The target is the flagellar FliJ protein from Gemmataceae.

Target sequence: MKRFEFPLERLLRVKRQLERIAELELQRAQEATERARAHLQSLRDQLDSLSDKISASVGRVMAPQQWATASGMAERVGQSIQASEREVLTAEQRVLAAAQERTQLATEVEALSTLRRQQADKWQQEVQKHNQNQLDEMVQQRWQAAQGAPAVALYEAEHAA

Starting binder sequence: MSDEEQRRFVRRVVRRDLRALRRQVAGAESPQELLAIAKPMVDRVAQIYQAVTDPEAREVLEDFGELLAAIEEDALAEIAAREARDDGD

The predicted pose of the binder on its target:
């Protein structure tokens, strides 16, 4: 009697490996998004700090060069914010794509795993049916052997199966 | 679907996928491309295998599944080998 063998076992194994890789890629994408969001927040904090300094100078004498410098710094930080906002959007799109891939692979693994369980259950039922038939056959063989010998006691004892 | 219809259907799908596989693998330049080529065919094998009951139709799917698994395993091994080279530097 053979062991249970799932005909698509190799395929299931490879799909599980692919699912694990997709899970790691999703985690990496999430971490990259967190870093991009933290960087964007740092830039916004810089602009808020600069804006506070400019506001605190209102009503005080400032040289024209000081106003030009502050305006240039604010423009550079604003450009960096716009670039960082695009980077966050790109990182978020990568998370969505990785999540879709991971979910699709998880569904595929579950489908193959369910098929494997169903076939294992059928195989177990076949094994139990075979074992019962084999027991029945042994009883039948003893019955046939007893017909060539003193029949009464052997016949009664072994026909009980 | 009759057993003969199952066998014809499966043979037709596998023959078409095998032709596409040969063409696309010949043009693949990376292990990631090999995985992308095999993926929809693996999905079809799994879906059809659940739907058919004929032993001969299932055997065709099993043989094709083994080929697809071998391709995906080779691609994963190559990805792992490239990562090991990059980490060792």
């Amino acid at each position: 009697m053979k062991r249970f063998e799932f005909p698509l076992e190799r395929l299931l194994r490879v799909k599980r490996q692919l699912e694990r890789i997709a899970e790691l890629e999703l985690q990496r994408a999430q971490e990259a998004t967190e870093r991009a969001r933290a960087h964007l927040q740092s830039l916004r904090d810089q602009l808020d700090s600069l804006s506070d300094k400019i506001s605190a100078s209102v009503g005080r004498v400032m040289a024209p060069q000081q106003w030009a410098t502050a305006s240039g710094m604010a423009e550079r930080v604003g450009q960096s914010i716009q670039a960082s906002e695009r980077e966050v959007l790109t990182a978020e799109q990568r998370v969505l794509a990785a999540a879709q891939e991971r979910t699709q692979l998880a569904t595929e693994v579950e489908a193959l795993s369910t098929l494997r369980r169903q076939q294992a259950d059928k195989w177990q039922q076949e094994v139990q049916k075979h074992n019962q038939n084999q027991l029945d056959e042994m009883v039948q063989q003893r019955w046939q052997a007893a017909q060539g010998a003193p029949a009464v006691a052997l016949y009664e004892a072994e026909h009980a199966a | 679907m009759s057993d003969e219809e199952q066998r014809r259907f499966v043979r037709r799908v596998v023959r078409r996928d095998l032709r596409a596989l040969r063409r696309q693998v010949a043009g693949a330049e990376s292990p990631q491309e090999l995985l992308a080529i095999a993926k929809p065919m693996v999905d079809r094998v799994a879906q059809i295998y659940q739907a058919v009951t004929d032993p001969e139709a299932r055997e065709v799917l099993e043989d094709f599944g083994e080929l697809l698994a071998a391709i995906e395993e080779d691609a994963l091994a190559e990805i792992a080998a490239r990562e090991a080279r990059d980490d060792g530097d």

All structures and outcomes here come from computational prediction, and none has been measured in an assay.

Trial 1 makes R58Y+E62H in helix 3 of the binder, where Arg58 grazes target Gln119 and Glu62 rests against target Pro7. The variant is expected to be a weaker binder than the start, which remains the parent sequence. It cannot be placed reliably on the target, so contacts do not show which mutation is responsible.

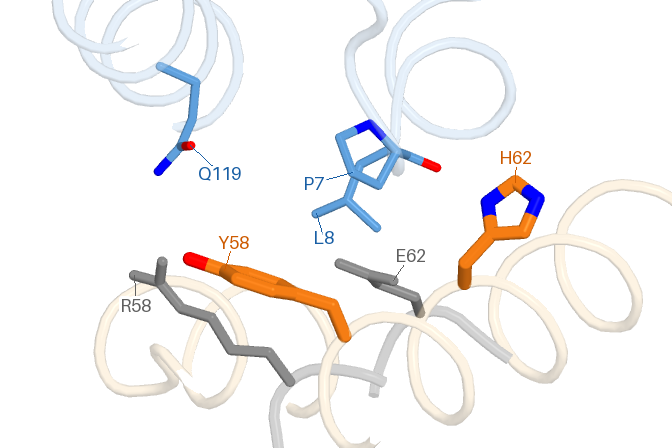
R58Y+E62H near target Pro7, Leu8 and Gln119, with old side chains in gray, new ones in orange and target residues in blue. Only one of the repeated predictions is pictured each time, with dashes for its possible hydrogen bonds; the text goes by what most predictions agree on, which may be fewer bonds.

Trial 2 tries E66Y+E72D. Binder Glu66 forms a salt bridge with target Arg10, and Glu72 lies against target Val14. A much weaker binder is expected, and its position on the target is uncertain. Tyrosine cannot keep the salt bridge and aspartate has less reach than glutamate, so either could contribute.

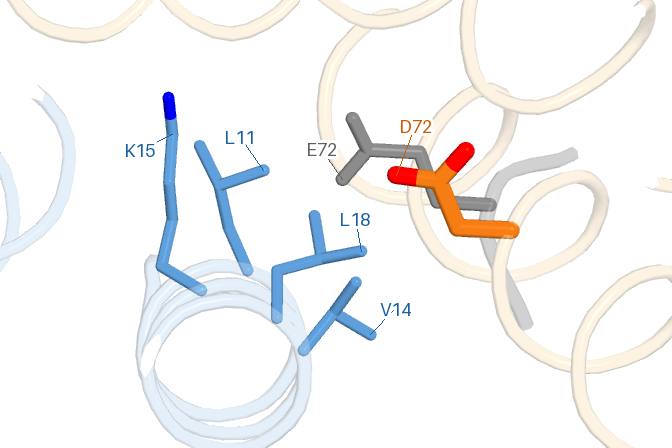
E72D with target Leu11, Val14, Lys15 and Leu18.

Trial 3 introduces V42A+D43S in helix 2. Binder Val42 contacts target Leu11 and Lys15, while Asp43 sits against target Glu108, another negative residue. This variant is expected to be a stronger binder and becomes the parent sequence. Ala42 only brushes its target neighbors, and Ser43 hydrogen-bonds to Glu108. Binder Lys39 also takes over from Leu35 against target Leu18. Replacing charge repulsion with a hydrogen bond is a plausible reason, though the two mutations are not tested separately.

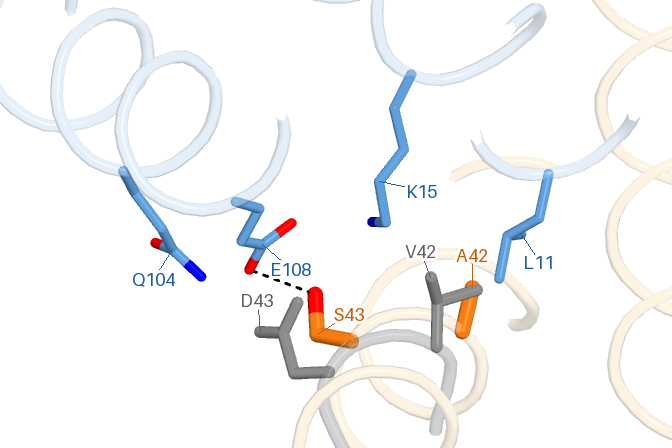
V42A+D43S with target Leu11, Lys15, Gln104 and Glu108.

Trial 4 is A42Q+A69I. Binder Ala42 lightly touches target Leu11 and Lys15, and Ala69 sits against target Arg10 and Leu11. The expectation is a far weaker binder than the parent sequence. The binder shifts, neither new residue holds a steady contact, and its Ala46, Glu62 and Glu73 lose their packing with target Leu112, Pro7 and Arg10, respectively. One or both larger side chains may not fit where the helices approach closely.

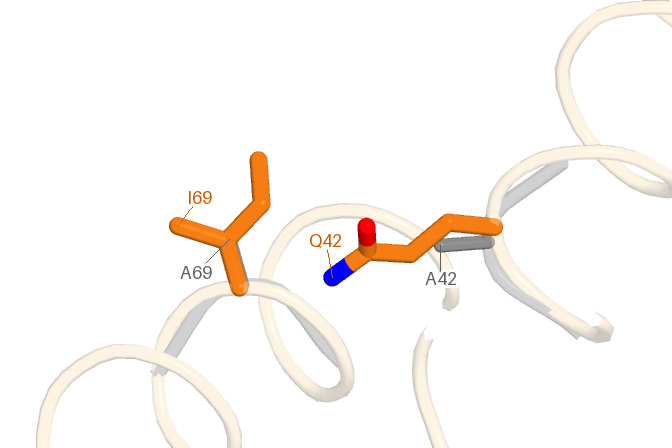
A42Q+A69I, with the old binder superimposed on the new pose and no target residue near enough to draw.

Trial 5 makes the single mutation L76D, at a leucine that lies against target Gln17 and Leu18. The result is expected to be a much weaker binder. No reliable bound arrangement emerges, probably because a short, charged side chain is costly to bury and cannot replace the nonpolar contact with Leu18.

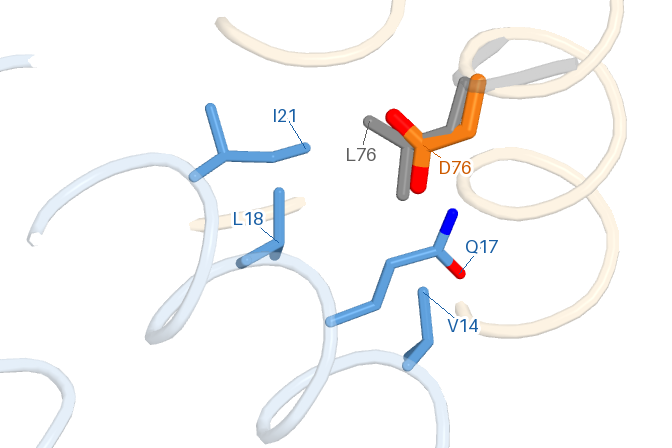
L76D overlaid on the earlier pose, with target Val14, Gln17, Leu18 and Ile21.

Trial 6 combines A36I+Q50E. Binder Ala36 has no consistent target contact, and Gln50 skims target Ala111 and Leu115. The pair is expected to give a weaker binder. Ile36 still finds no partner, Glu50 grazes only Ala111, and binder Lys39 loses its contact with target Leu18. A charge beside a nonpolar patch may be unfavorable, but these small changes do not settle the cause.

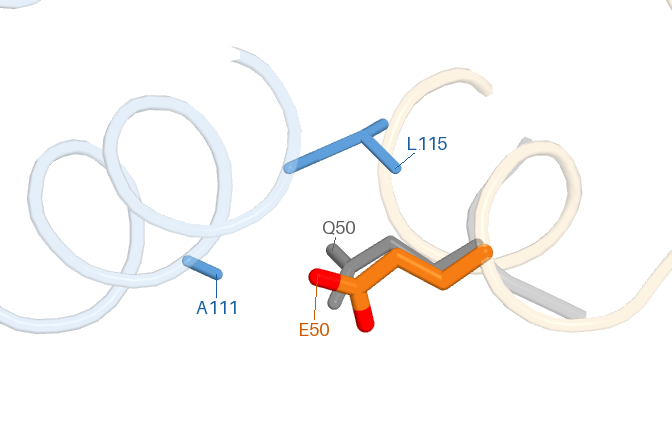
Q50E with target Ala111 and Leu115.

Trial 7 tests A70P+E72V. Binder Ala70 just reaches target Arg10, and Glu72 contacts target Val14. A stronger binder is expected, and both mutations enter the parent sequence. Pro70 rests against Arg10, and Val72 spans target Val14 and Leu18. Binder Val45 and Leu76 gain contacts with target Leu11 and Ile21, respectively, and Gln47 hydrogen-bonds to target Glu108, although Glu66 loses its salt bridge to Arg10. Broader nonpolar contact may explain the gain, which cannot be assigned to either mutation alone.

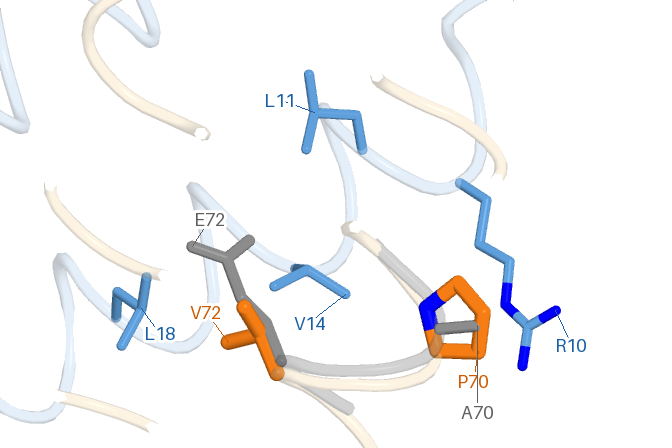
A70P+E72V with target Arg10, Leu11, Val14 and Leu18.

Trial 8 makes E73F+L76K. Binder Glu73 forms salt bridges with target Arg10 and Arg13 and touches Val14, while Leu76 meets target Gln17, Leu18 and Ile21. This variant is expected to be a far weaker binder, and it has no dependable placement. Losing the salt bridges could matter, as could putting a charge on the nonpolar patch, which would agree with L76D.

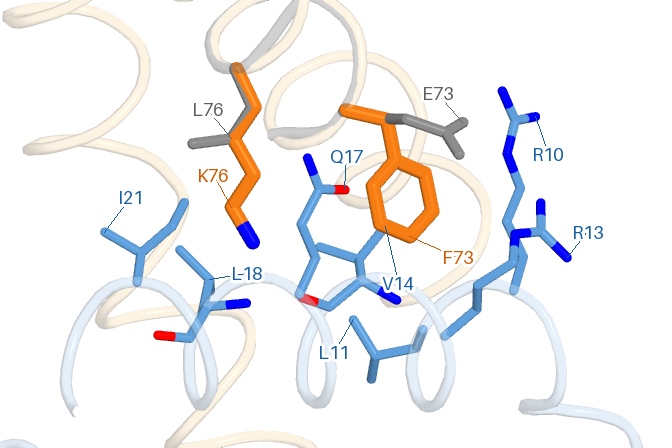
E73F+L76K overlaid on the earlier pose, with target residues including Arg10, Arg13, Leu18 and Ile21.

Trial 9 is S43T+P70A. Binder Ser43 hydrogen-bonds to target Glu108, and Pro70 contacts target Arg10. Predicted binding is about the same, so the parent sequence is kept. Thr43 preserves the hydrogen bond and adds packing against Glu108. Ala70 hardly reaches Arg10, but binder Glu66 regains its salt bridge there, while the Val45 and Gln47 contacts gained earlier disappear. The changes may offset one another, and proline appears dispensable, at least alongside Thr43.

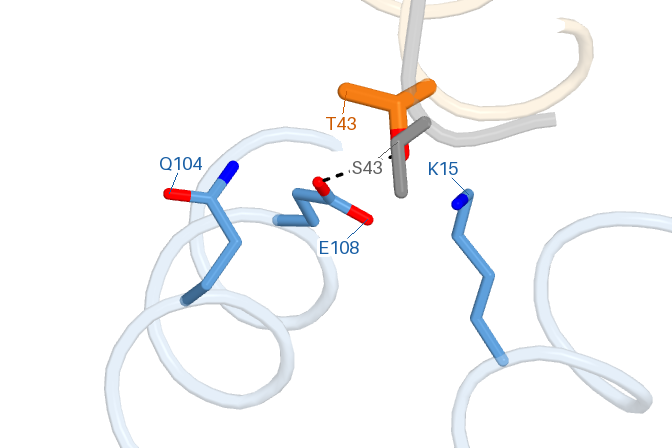
S43T with target Lys15, Gln104 and Glu108.

Trial 10 makes Y49F, removing the hydroxyl from a binder tyrosine that lies against target Leu8 and Leu115. The variant is expected to be a weaker binder. Phe49 keeps both leucine contacts, so the hydroxyl seems to contribute something that the contacts here do not explain.

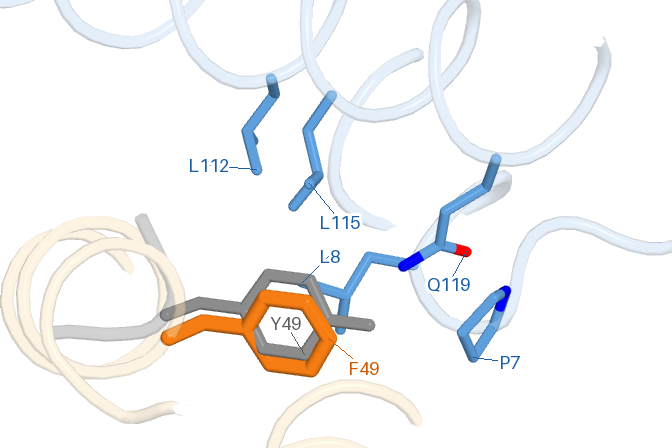
Y49F with target Pro7, Leu8, Leu112, Leu115 and Gln119.

Trial 11 changes the same residue with Y49A, taking away the whole ring that meets target Leu8 and Leu115. Here a much weaker binder than the parent sequence is expected. Ala49 makes only glancing contact with target Leu8, Leu112 and Leu115. Since phenylalanine costs less, the ring probably matters for filling the space among these leucines.

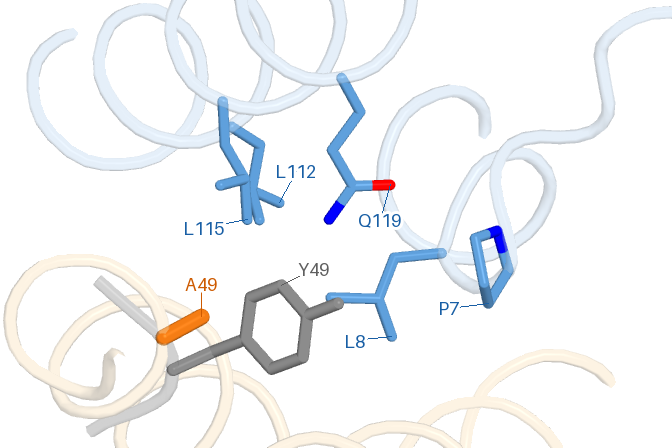
Y49A with target Pro7, Leu8, Leu112, Leu115 and Gln119.

Trial 12 tries A46I, at a binder alanine touching target Glu108 and Leu112. The mutation is expected to make a stronger binder and joins the parent sequence. Ile46 keeps both contacts and also reaches target Leu11 and Lys15. Binder Tyr49 gains a hydrogen bond to target Gln119, while Val45 and Gln47 lose their links to Leu11 and Glu108. The larger nonpolar side chain likely fills room that alanine leaves between the two helical stretches of the target.

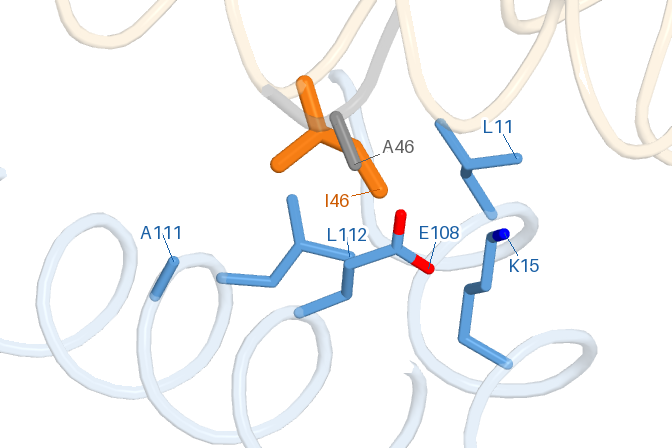
A46I with target Leu11, Lys15, Glu108, Ala111 and Leu112.

Trial 13 introduces S43N+E62K. Binder Ser43 now hydrogen-bonds to both target Lys15 and Glu108, and Glu62 lies against target Pro7 and Leu8. A weaker binder is expected. Asn43 bonds only to Lys15, and Lys62 touches only Pro7. Despite some new packing elsewhere, binder Ile46 loses target Glu108, Val72 loses target Leu18, and Tyr49 loses its hydrogen bond. Asparagine may bridge the two charged residues less well than serine, but the charge reversal at 62 could also be responsible.

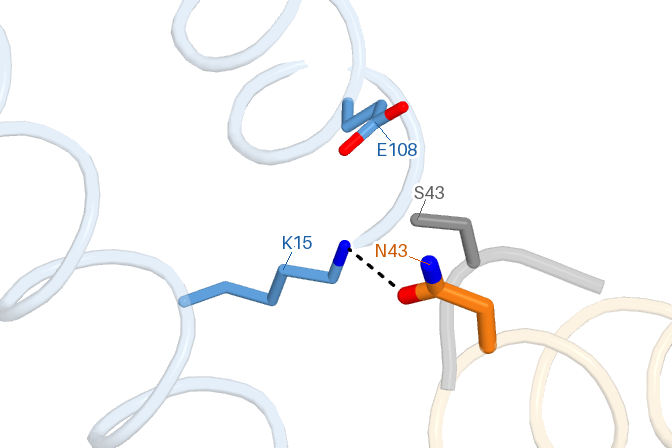
S43N with target Lys15 and Glu108.

Trial 14 makes V72E, restoring the starting residue where valine contacts target Val14 and Leu18. The variant is expected to be a comparable binder, and the parent sequence keeps Val72. Glu72 still touches Val14 and forms a salt bridge with target Lys15, while binder Ser43 loses its bond to Lys15 and Lys39 leaves Leu18. The salt bridge may compensate for the lost contacts.

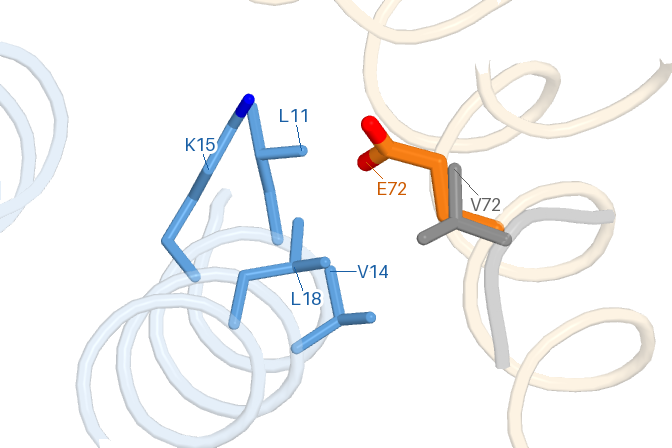
V72E with target Leu11, Val14, Lys15 and Leu18.

Trial 15 repeats Y49F, now that Tyr49 hydrogen-bonds to target Gln119 as well as touching Leu8 and Leu115. It is again expected to be a weaker binder and is not carried forward. Phe49 retains the leucine contacts but cannot make the hydrogen bond. That loss may contribute, though it is unlikely to be the whole reason, because Y49F also falls behind in trial 10, where no such bond is seen.

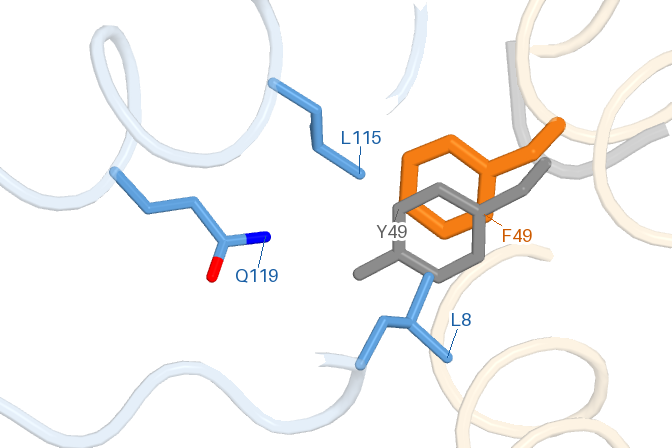
Y49F with target Leu8, Leu115 and Gln119.

The best design overall is the one from trial 12, carrying V42A+D43S+A46I+A70P+E72V. It is expected to be a far stronger binder than the start, and its interface is predicted with confidence.

Final binder sequence: MSDEEQRRFVRRVVRRDLRALRRQVAGAESPQELLAIAKPMASRVIQIYQAVTDPEAREVLEDFGELLAPIVEDALAEIAAREARDDGD

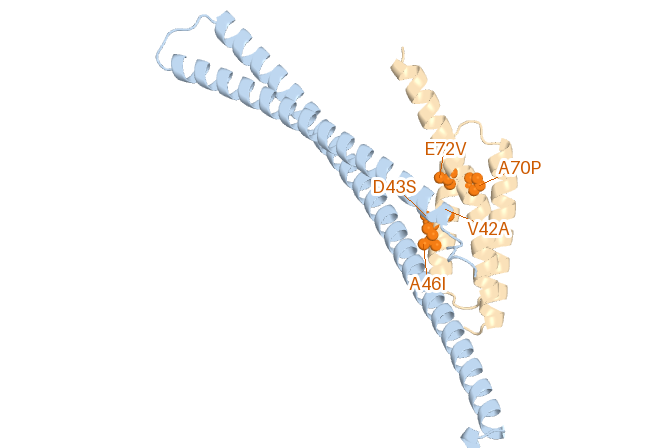
The whole final complex, with the target in pale blue, the binder in pale orange and side chains that differ from the start as orange spheres.

Against this target, the predictions favor nonpolar side chains fitted to its leucine-rich surface, with polar partners for the charges alongside. On binder helix 2, the clearest preferences are Ile46, reaching between target Leu11 and Leu112, and Tyr49, with its ring against target Leu8 and Leu115 and its hydroxyl near Gln119. A small hydroxyl-bearing residue at 43 appears to suit target Glu108, with alanine next to it at 42. Binder Lys39 adds a contact with target Leu18 and a salt bridge to Glu101, though it is never varied.

On helix 3, the predictions favor Leu76 against target Leu18 and Ile21. Paired mutations give less direct support for keeping Glu62 beside target Pro7 and Leu8, and both a small Ala69 and an acidic Glu73 by target Arg10. Position 72 accepts valine or glutamate, and position 70 appears to accept proline or alanine. The predictions argue against a charge at 76, against trimming Tyr49 to phenylalanine or especially alanine, and against enlarging 42 and 69 together. An acidic residue at 43, facing target Glu108, is probably also best avoided.